# Mutating a minibinder against FlgN

The target is the flagella synthesis protein FlgN from Lactobacillaceae.

Target sequence: MNEKTFQVKLRQFIRLLKQEQKFLIADDGAALTELVPKKADFVPLFDQYAGDIGQTTRELIQEIQELQETNLLLTQQALAYQQKIMETIQKSLAKQEVPYGKAAKQVQSAEHAEIPAAIVDQSF

Starting binder sequence: MKKEELLKEFIKEAEEILKNPGGGPEEDIEKFKKLAEKFYEEGLDEETIALVYLQFLNVLGLYVLIKKLKKEEEKKKKKN

Predicted structure:
Amino acid sequence: MNEKTFQVKLRQFIRLLKQEQKFLIADDGAALTELVPKKADFVPLFDQYAGDIGQTTRELIQEIQELQETNLLLTQQALAYQQKIMETIQKSLAKQEVPYGKAAKQVQSAEHAEIPAAIVDQSF
Amino acid sequence: MKKEELLKEFIKEAEEILKNPGGGPEEDIEKFKKLAEKFYEEGLDEETIALVYLQFLNVLGLYVLIKKLKKEEEKKKKKN
Repeated sequence: MNEKTFQVKLRQFIRLLKQEQKFLIADDGAALTELVPKKADFVPLFDQYAGDIGQTTRELIQEIQELQETNLLLTQQALAYQQKIMETIQKSLAKQEVPYGKAAKQVQSAEHAEIPAAIVDQSF
Repeated sequence: MKKEELLKEFIKEAEEILKNPGGGPEEDIEKFKKLAEKFYEEGLDEETIALVYLQFLNVLGLYVLIKKLKKEEEKKKKKN
């Protein structure tokens, strides 16, 4: 594949990342699930490219990096929201007992989850 | 088993895949698929799995792309 074809693939991946961001904001789990196989197909294609990296290609990769940083934060918020609901239930049960020392770990777990993504596999 | 505990373990094992890359991204994706199937069968919900998977793919893809940038920079630094 030549550099122009590689740039087309990078722009398609950018479009997927923008769709991912939209679905994260909308809390659309079904749409996010559908993106998984589409995105999985791009990653090996990027590895196959061994040609030159011009300035336009650098700029596209930088855009991917910026979009991923935003989507990571949104994903961490989505995961922390689910855990926070469980934490609230635990607070109600623990009202008679122990304070919330463990709740802070939920936020820390989201920070360590810089690389979380779920697989939607064929077994649904 | 608690969903919170499953999620923490799932993320931890996914991070281990990324810290110990195999021979290429297809191999690492296959490892993640097997991991996700395991946790799905243990009770982790589909939407949570999708969130973790999308971020795994983002980091893996960016890792591949950043390696190309670094390799190109090394070529220019040598300056022939």

All structures and effects on binding described here come from computational prediction, not from laboratory measurement.

## L51A/L60F/K68F

Relative to the starting binder, our initial reference, this variant is predicted to diminish binding sharply. All three mutations lie in binder helix 3. A51 gives up leucine's packing against target T75, A78 and L79, and F60 only grazes target V43. F68 packs on target F6, Y49, I53 and I61, but loses lysine's hydrogen bonds to the target backbone. The pose shifts, and the new packing apparently cannot offset the losses.

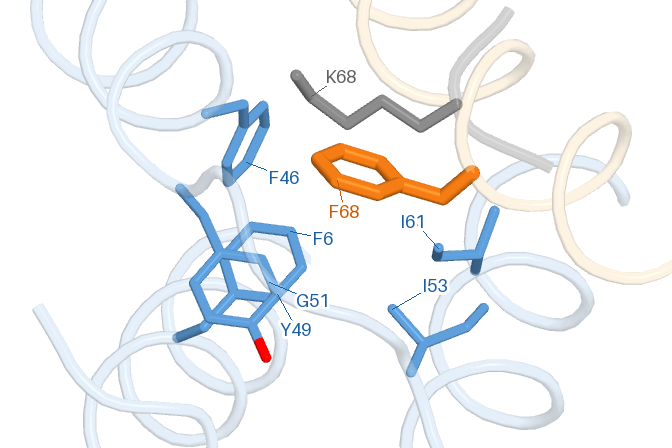
K68F near target F6, Y49, I53 and I61, with the old binder laid onto the new pose, the old side chain gray, the new one orange and target residues blue. Dashes in these pictures mark polar contacts in a single prediction; the text follows the consensus of the predictions, so the two can differ.

## K33R/A50K/L60W

These mutations are predicted to diminish binding greatly. Binder position 33 makes no stable contact before or after, K50 adds a hydrogen bond to target T33, and W60 still packs on target V43. However, the pose shifts, and helix 1 loses packing on target L79, Q83 and P116. The larger side chains at 50 and 60 may disturb how the binder sits.

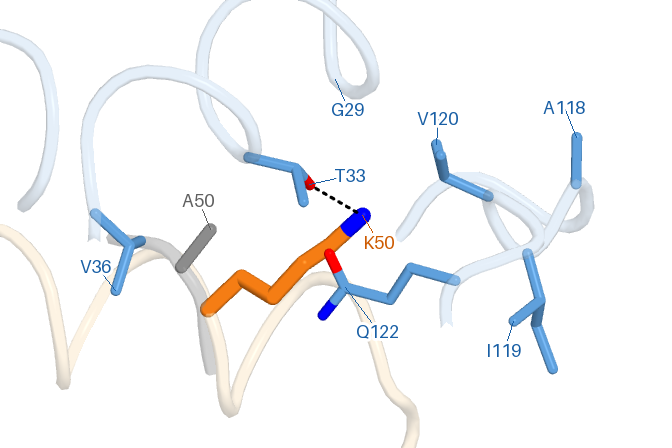
A50K beside target G29, T33 and V36.

## I49V/L57F/L62A

The combination is predicted to diminish binding substantially. Binder position 49 remains out of contact. F57 adds target V36 to leucine's partners K39 and A40, whereas A62 surrenders most of the packing against target Q65 and Q68. The pose moves, and binder Q55 loses its hydrogen bond to target T75.

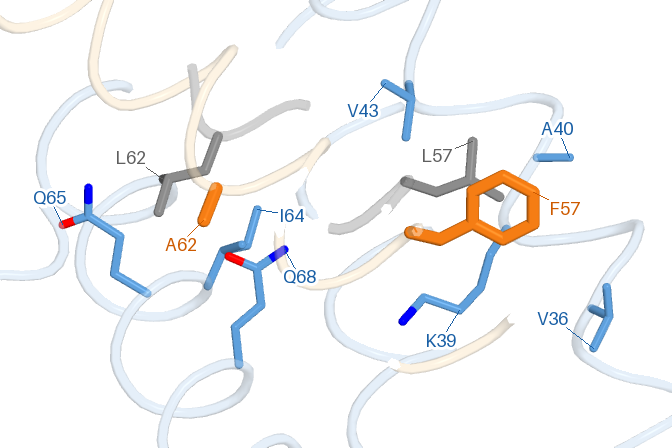
L57F and L62A with target V36, K39, A40, Q65 and Q68.

## E15T/F56V/L65D

Here the mutations are predicted to diminish binding severely. Binder L65, in helix 3, packs into a hydrophobic patch formed by target F6, L10, F46, I61 and I64. Aspartate holds none of these contacts, and the pose shifts. Burying a charge among nonpolar groups is costly, making L65D the likeliest cause, although F56V could affect the binder's fold. Neither position 15 nor 56 contacts the target steadily.

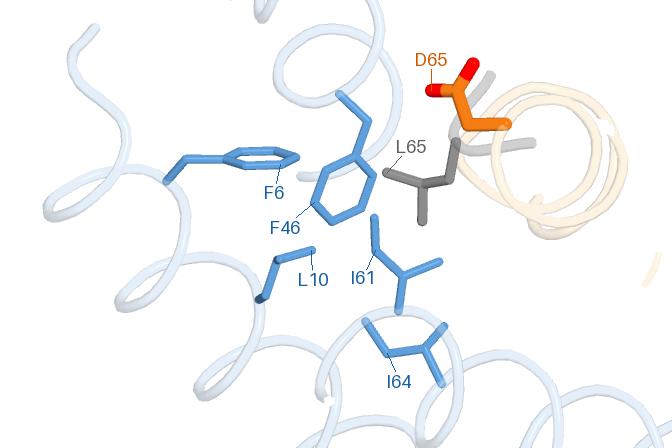
L65D facing target F6, L10, F46, I61 and I64.

## Q55Y/L69I/E72Y

This variant is predicted to boost binding and becomes the reference. In helix 3, Y55 trades glutamine's hydrogen bonds to target E20 and T75 for packing on target L72 and Q76. I69 retains target I61. Y72 packs on target D52 and I53, removing a negative charge beside that aspartate. Aromatic packing and reduced repulsion may both help, but the pose also shifts and no mutation can be credited alone.

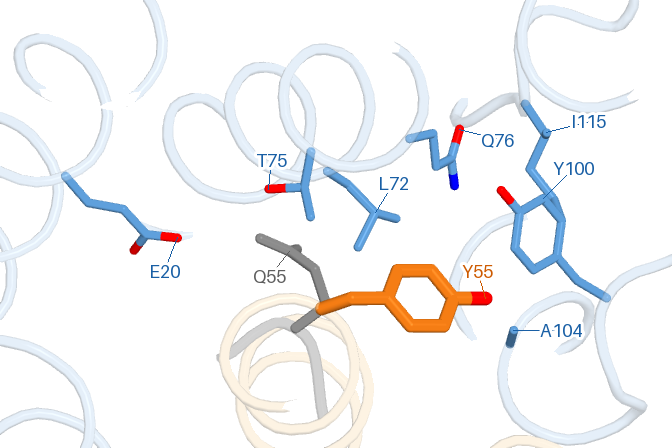
Q55Y with target E20, L72, T75 and Q76.

## T48Q/L54R/I66V

Together, these changes are predicted to diminish binding markedly. Binder positions 48 and 66 have little target contact in either form. R54 forms a salt bridge with target E20 and a hydrogen bond to target T75, but loses leucine's packing on target V36. Binder E47, Y55 and L62 also lose contacts, suggesting that a long, charged side chain fits poorly at 54 despite its polar partners.

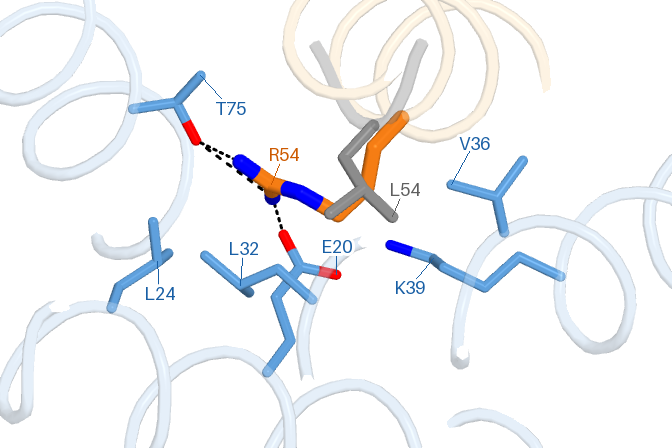
L54R among target E20, L32, V36 and T75.

## K8W/L57Q/I69P

The variant is predicted to diminish binding strongly. W8, in helix 1, gains packing on target I85. Q57 exchanges leucine's packing on target K39 and A40 for a hydrogen bond to the backbone of target V36. P69 still contacts target I61, but proline lacks the amide hydrogen needed within a helix. Lost packing and a strained helix 3 are both plausible causes.

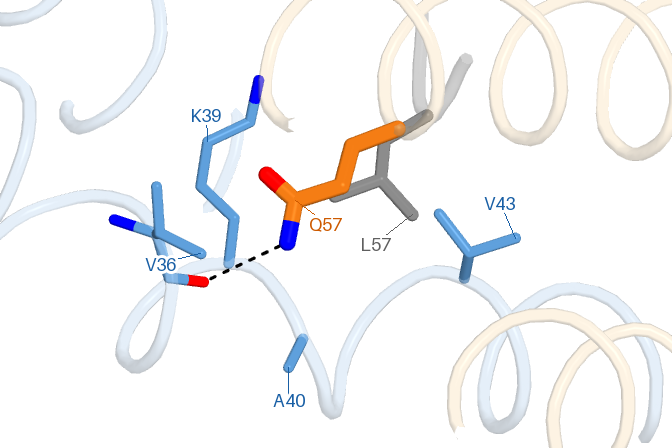
L57Q alongside target V36, K39 and A40.

## Y53W/K68Y/I69V

Predicted binding is essentially unchanged, and the reference is kept. W53 packs on target V36 as tyrosine does, and V69 retains target I61 while adding R58. Y68 packs on target F6, Y49 and I53 and, like lysine, hydrogen bonds to the target backbone. These replacements largely preserve the roles of the old side chains.

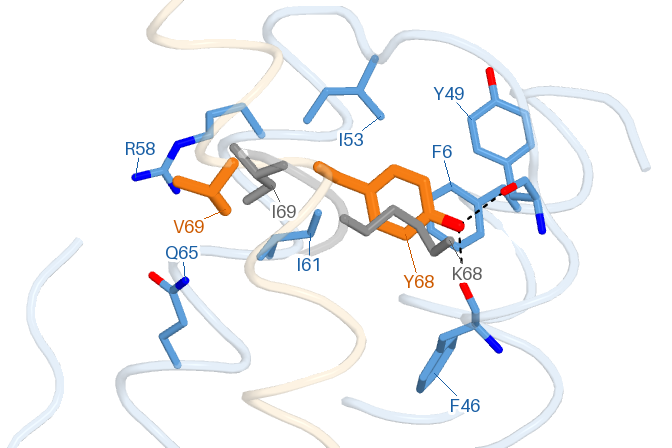
K68Y and I69V near target F6, Y49, I53, R58 and I61.

## E15L/N58F/Y72K

This set is predicted to diminish binding by a wide margin. L15 gains contact with target I119. F58, in helix 3, packs on target Q68, L72 and V120, but cannot make asparagine's hydrogen bonds to target E20 and K39. K72 loses tyrosine's packing, and neighboring binder E73 loses its salt bridge with target R58. Leaving the polar groups around position 58 without a partner may be especially costly.

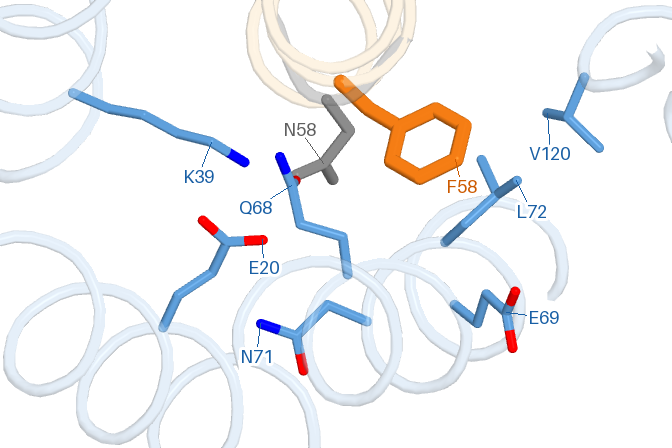
N58F with target E20, K39, Q68, L72 and V120.

## I11Y/L60W/G61R

These mutations are predicted to diminish binding drastically, and the modelled pose is too uncertain to assign new contacts. In the reference, binder I11 lightly touches target L79 and Q83, L60 packs on target V43, and G61 lies near target V43 and Q68. Each replacement adds bulk, so crowding is a reasonable guess.

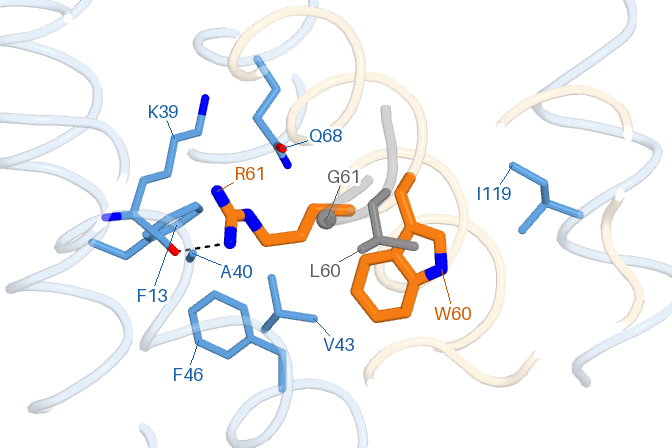
G61R and L60W with target K39, V43, F46 and Q68.

## E4A/L54A/V59I

The combination is predicted to boost binding and is adopted as the reference. A4, in helix 1, removes a negative charge near target E87, keeps packing on target M86 and E87, and gains a backbone hydrogen bond with target Q83. A54 only skims the target, giving up leucine's packing on L32 and V36, while I59 retains target L72. Binder L7 and I11 gain packing, so less repulsion and less bulk may let the helices settle more favorably.

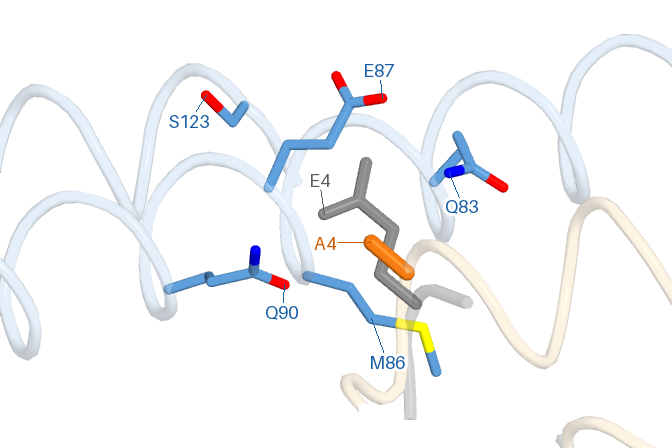
E4A next to target Q83, M86 and E87.

## E47Y/N58R/I59L

Binding is predicted to stay about level, so the reference stands. Y47 adds a hydrogen bond to target D27 and packing on target Q82. R58 forms a salt bridge with target E20 and hydrogen bonds to target Q68 and T75, but brings its charge close to target K39. L59 loosens the contact with target L72. Gains and losses appear to cancel.

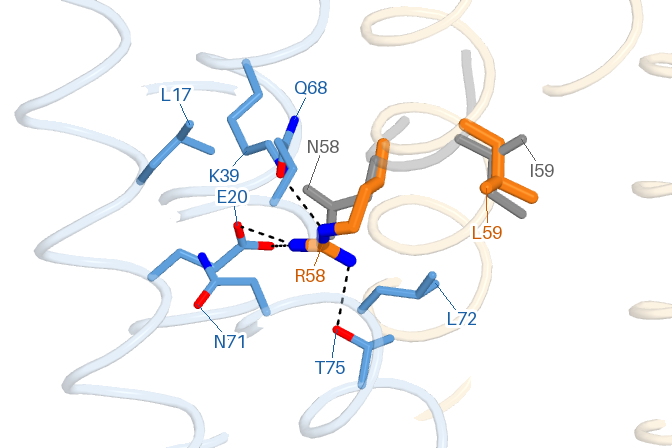
N58R and I59L among target E20, K39, Q68, L72 and T75.

## E26L/L65M/E73Q

This variant is predicted to leave binding much as it is and is not retained. L26, in helix 2, keeps packing on target P44 but loses a hydrogen bond to target Q48. M65 preserves the hydrophobic contacts with target F46, I61 and I64, as aspartate does not. Q73 gives up the salt bridge with target R58, which therefore seems dispensable.

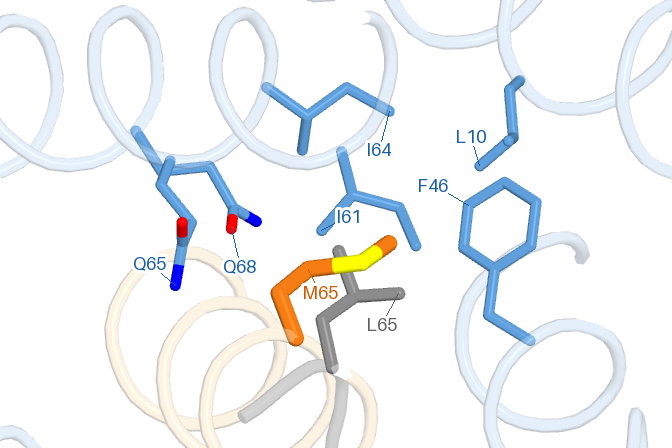
L65M against target F46, I61, I64 and Q65.

## L62S/I66T/K68V

These mutations are predicted to boost binding, giving a new reference. S62 replaces leucine's packing with hydrogen bonding to target Q65, which T66 also engages. Small hydroxyl-bearing side chains seem to suit this glutamine, offering a partner that the earlier A62 and V66 side chains cannot. V68 loses lysine's hydrogen bonds to the target backbone, while binder K67 gains a salt bridge with target D47.

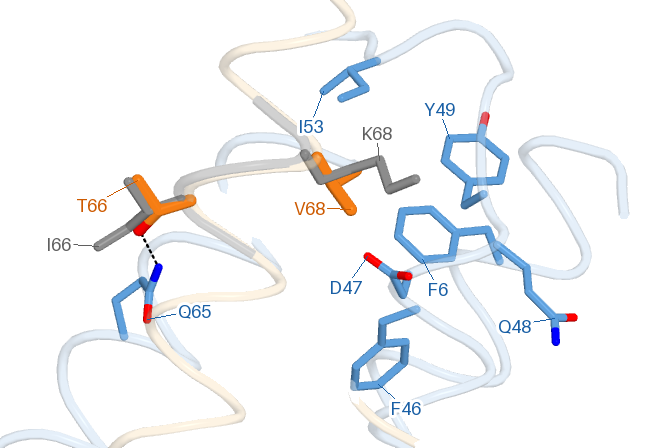
K68V and I66T with target D47, Y49, I53 and Q65.

## E15D/Y55R/Y72E

Little change in binding is predicted, and the reference remains. D15 makes no stable target contact. R55 keeps packing on target L79 but loses L72 and Q76. E72 still packs on target D52 and I53, though it restores the like-charge pairing. The two tyrosines thus appear replaceable here, which cautions against crediting them with the earlier gain.

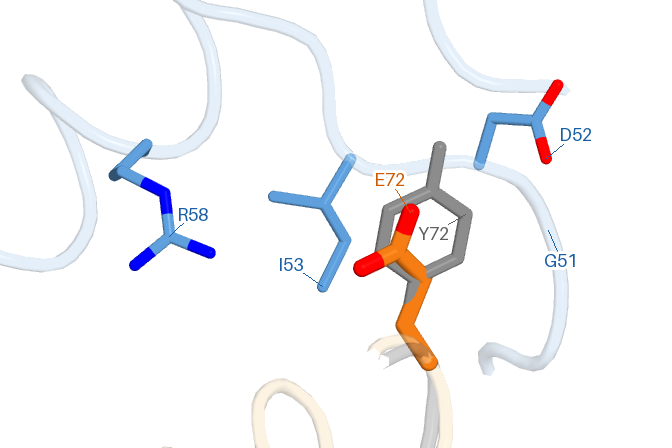
Y72E beside target D52 and I53.

## E46L/T48W/V52Y

The variant is predicted to diminish binding. In helix 3, L46 keeps contact with target T33, W48 packs on target Q82 and M86, and Y52 packs on target L79. Meanwhile, binder K2, A4 and L7 lose contacts with target Q90, Q83 and Q82, respectively. The added rings may compete with helix 1 for this stretch of the target.

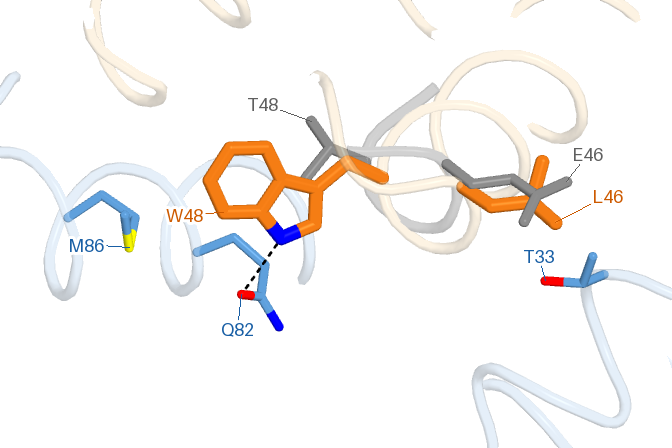
T48W and E46L with target T33, Q82 and M86.

## V52T/A54K/N58H

Collectively, these mutations are predicted to diminish binding steeply. T52, like valine, only brushes target L79. H58 keeps a hydrogen bond to target K39 and swaps E20 for Q68 and T75. K54 pairs with target E20 and hydrogen bonds to target T75, while binder K2, A4 and I29 lose contacts. The resemblance to L54R casts suspicion on the long, charged residue at 54.

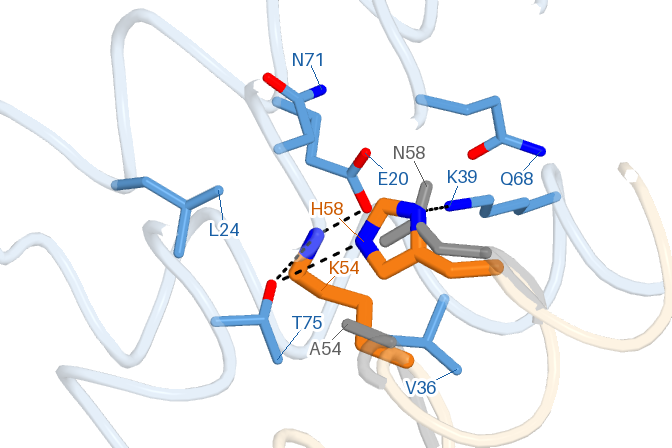
N58H and A54K near target E20, V36, K39, Q68 and T75.

## N58H/E73D/K75E

Predicted binding holds roughly steady, leaving the reference in place. H58 reproduces asparagine's hydrogen bonds to target E20 and K39, and D73 keeps the salt bridge with target R58. E75 loses lysine's hydrogen bond to the backbone of target A50. Histidine is tolerated here, which points toward A54K or V52T as the source of the preceding loss.

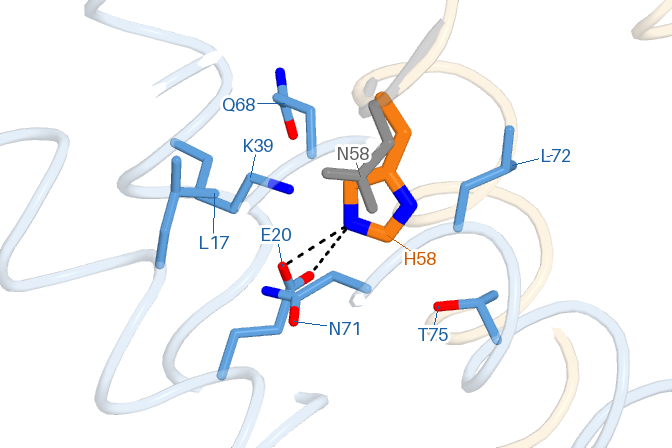
N58H with target E20, K39, N71 and L72.

## A54L/Y55S/T66I

This combination is predicted to diminish binding. L54 regains packing on target L32 and V36, but S55 is too short to match tyrosine's contacts with target L72, Q76 and L79. I66 cannot make threonine's hydrogen bond to target Q65. Binder K2 and A4 again lose contacts, as they do with lysine at 54, hinting that bulk there unsettles helix 1.

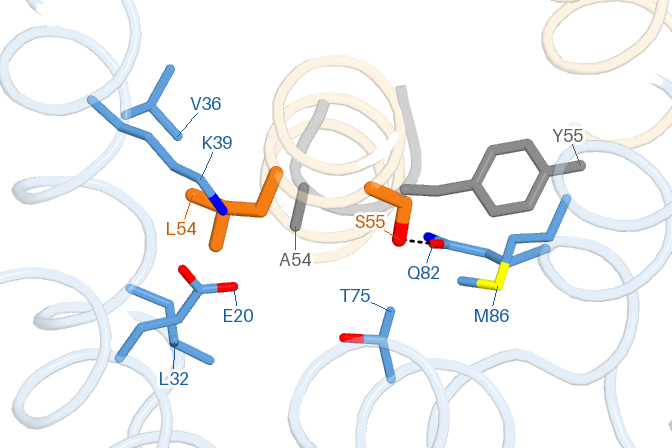
A54L and Y55S near target E20, L32, V36 and T75, with the old binder laid onto the new pose.

## The resulting binder

The best design carries Q55Y/L69I/E72Y, E4A/L54A/V59I and L62S/I66T/K68V. These mutations are predicted to boost binding greatly over the starting binder, with a confidently modelled interface.

Final binder sequence: MKKAELLKEFIKEAEEILKNPGGGPEEDIEKFKKLAEKFYEEGLDEETIALVYAYFLNILGSYVLTKVIKKYEEKKKKKN

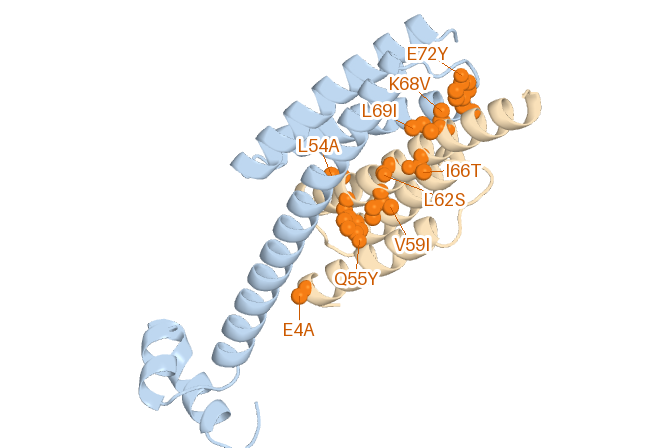
The final complex, with the target pale blue, the binder pale orange and side chains that differ from the start shown as orange spheres.

## What the predictions favor against FlgN

Because the mutations come in groups, preferences at individual positions are inferences. Binder helix 3 carries most of the interface. The predictions favor leucine or methionine at 65 against target F46, I61 and I64, and leucine at 51, 57 and 60 against target L79, A40 and V43, respectively. Position 55 suits a long side chain able to reach target L79, while 59 and 69 suit aliphatic residues against target L72 and I61.

Polar contacts are favored at specific sites: asparagine or histidine at binder position 58 for target E20 and K39, with arginine also tolerated, and serine at 62 and threonine at 66 for target Q65. Alanine is favored at 54, and at 4 near target E87, in designs where helix 1 packs along the target from L79 to Q90.

The predictions argue against aspartate at binder position 65, proline at 69, long basic residues at 54 and aromatic rings at 58 that cannot hydrogen bond. Extra bulk at 48, 52 or 60 also accompanies weaker predicted binding. A new contact appears worthwhile only when the rest of the interface can stay in place.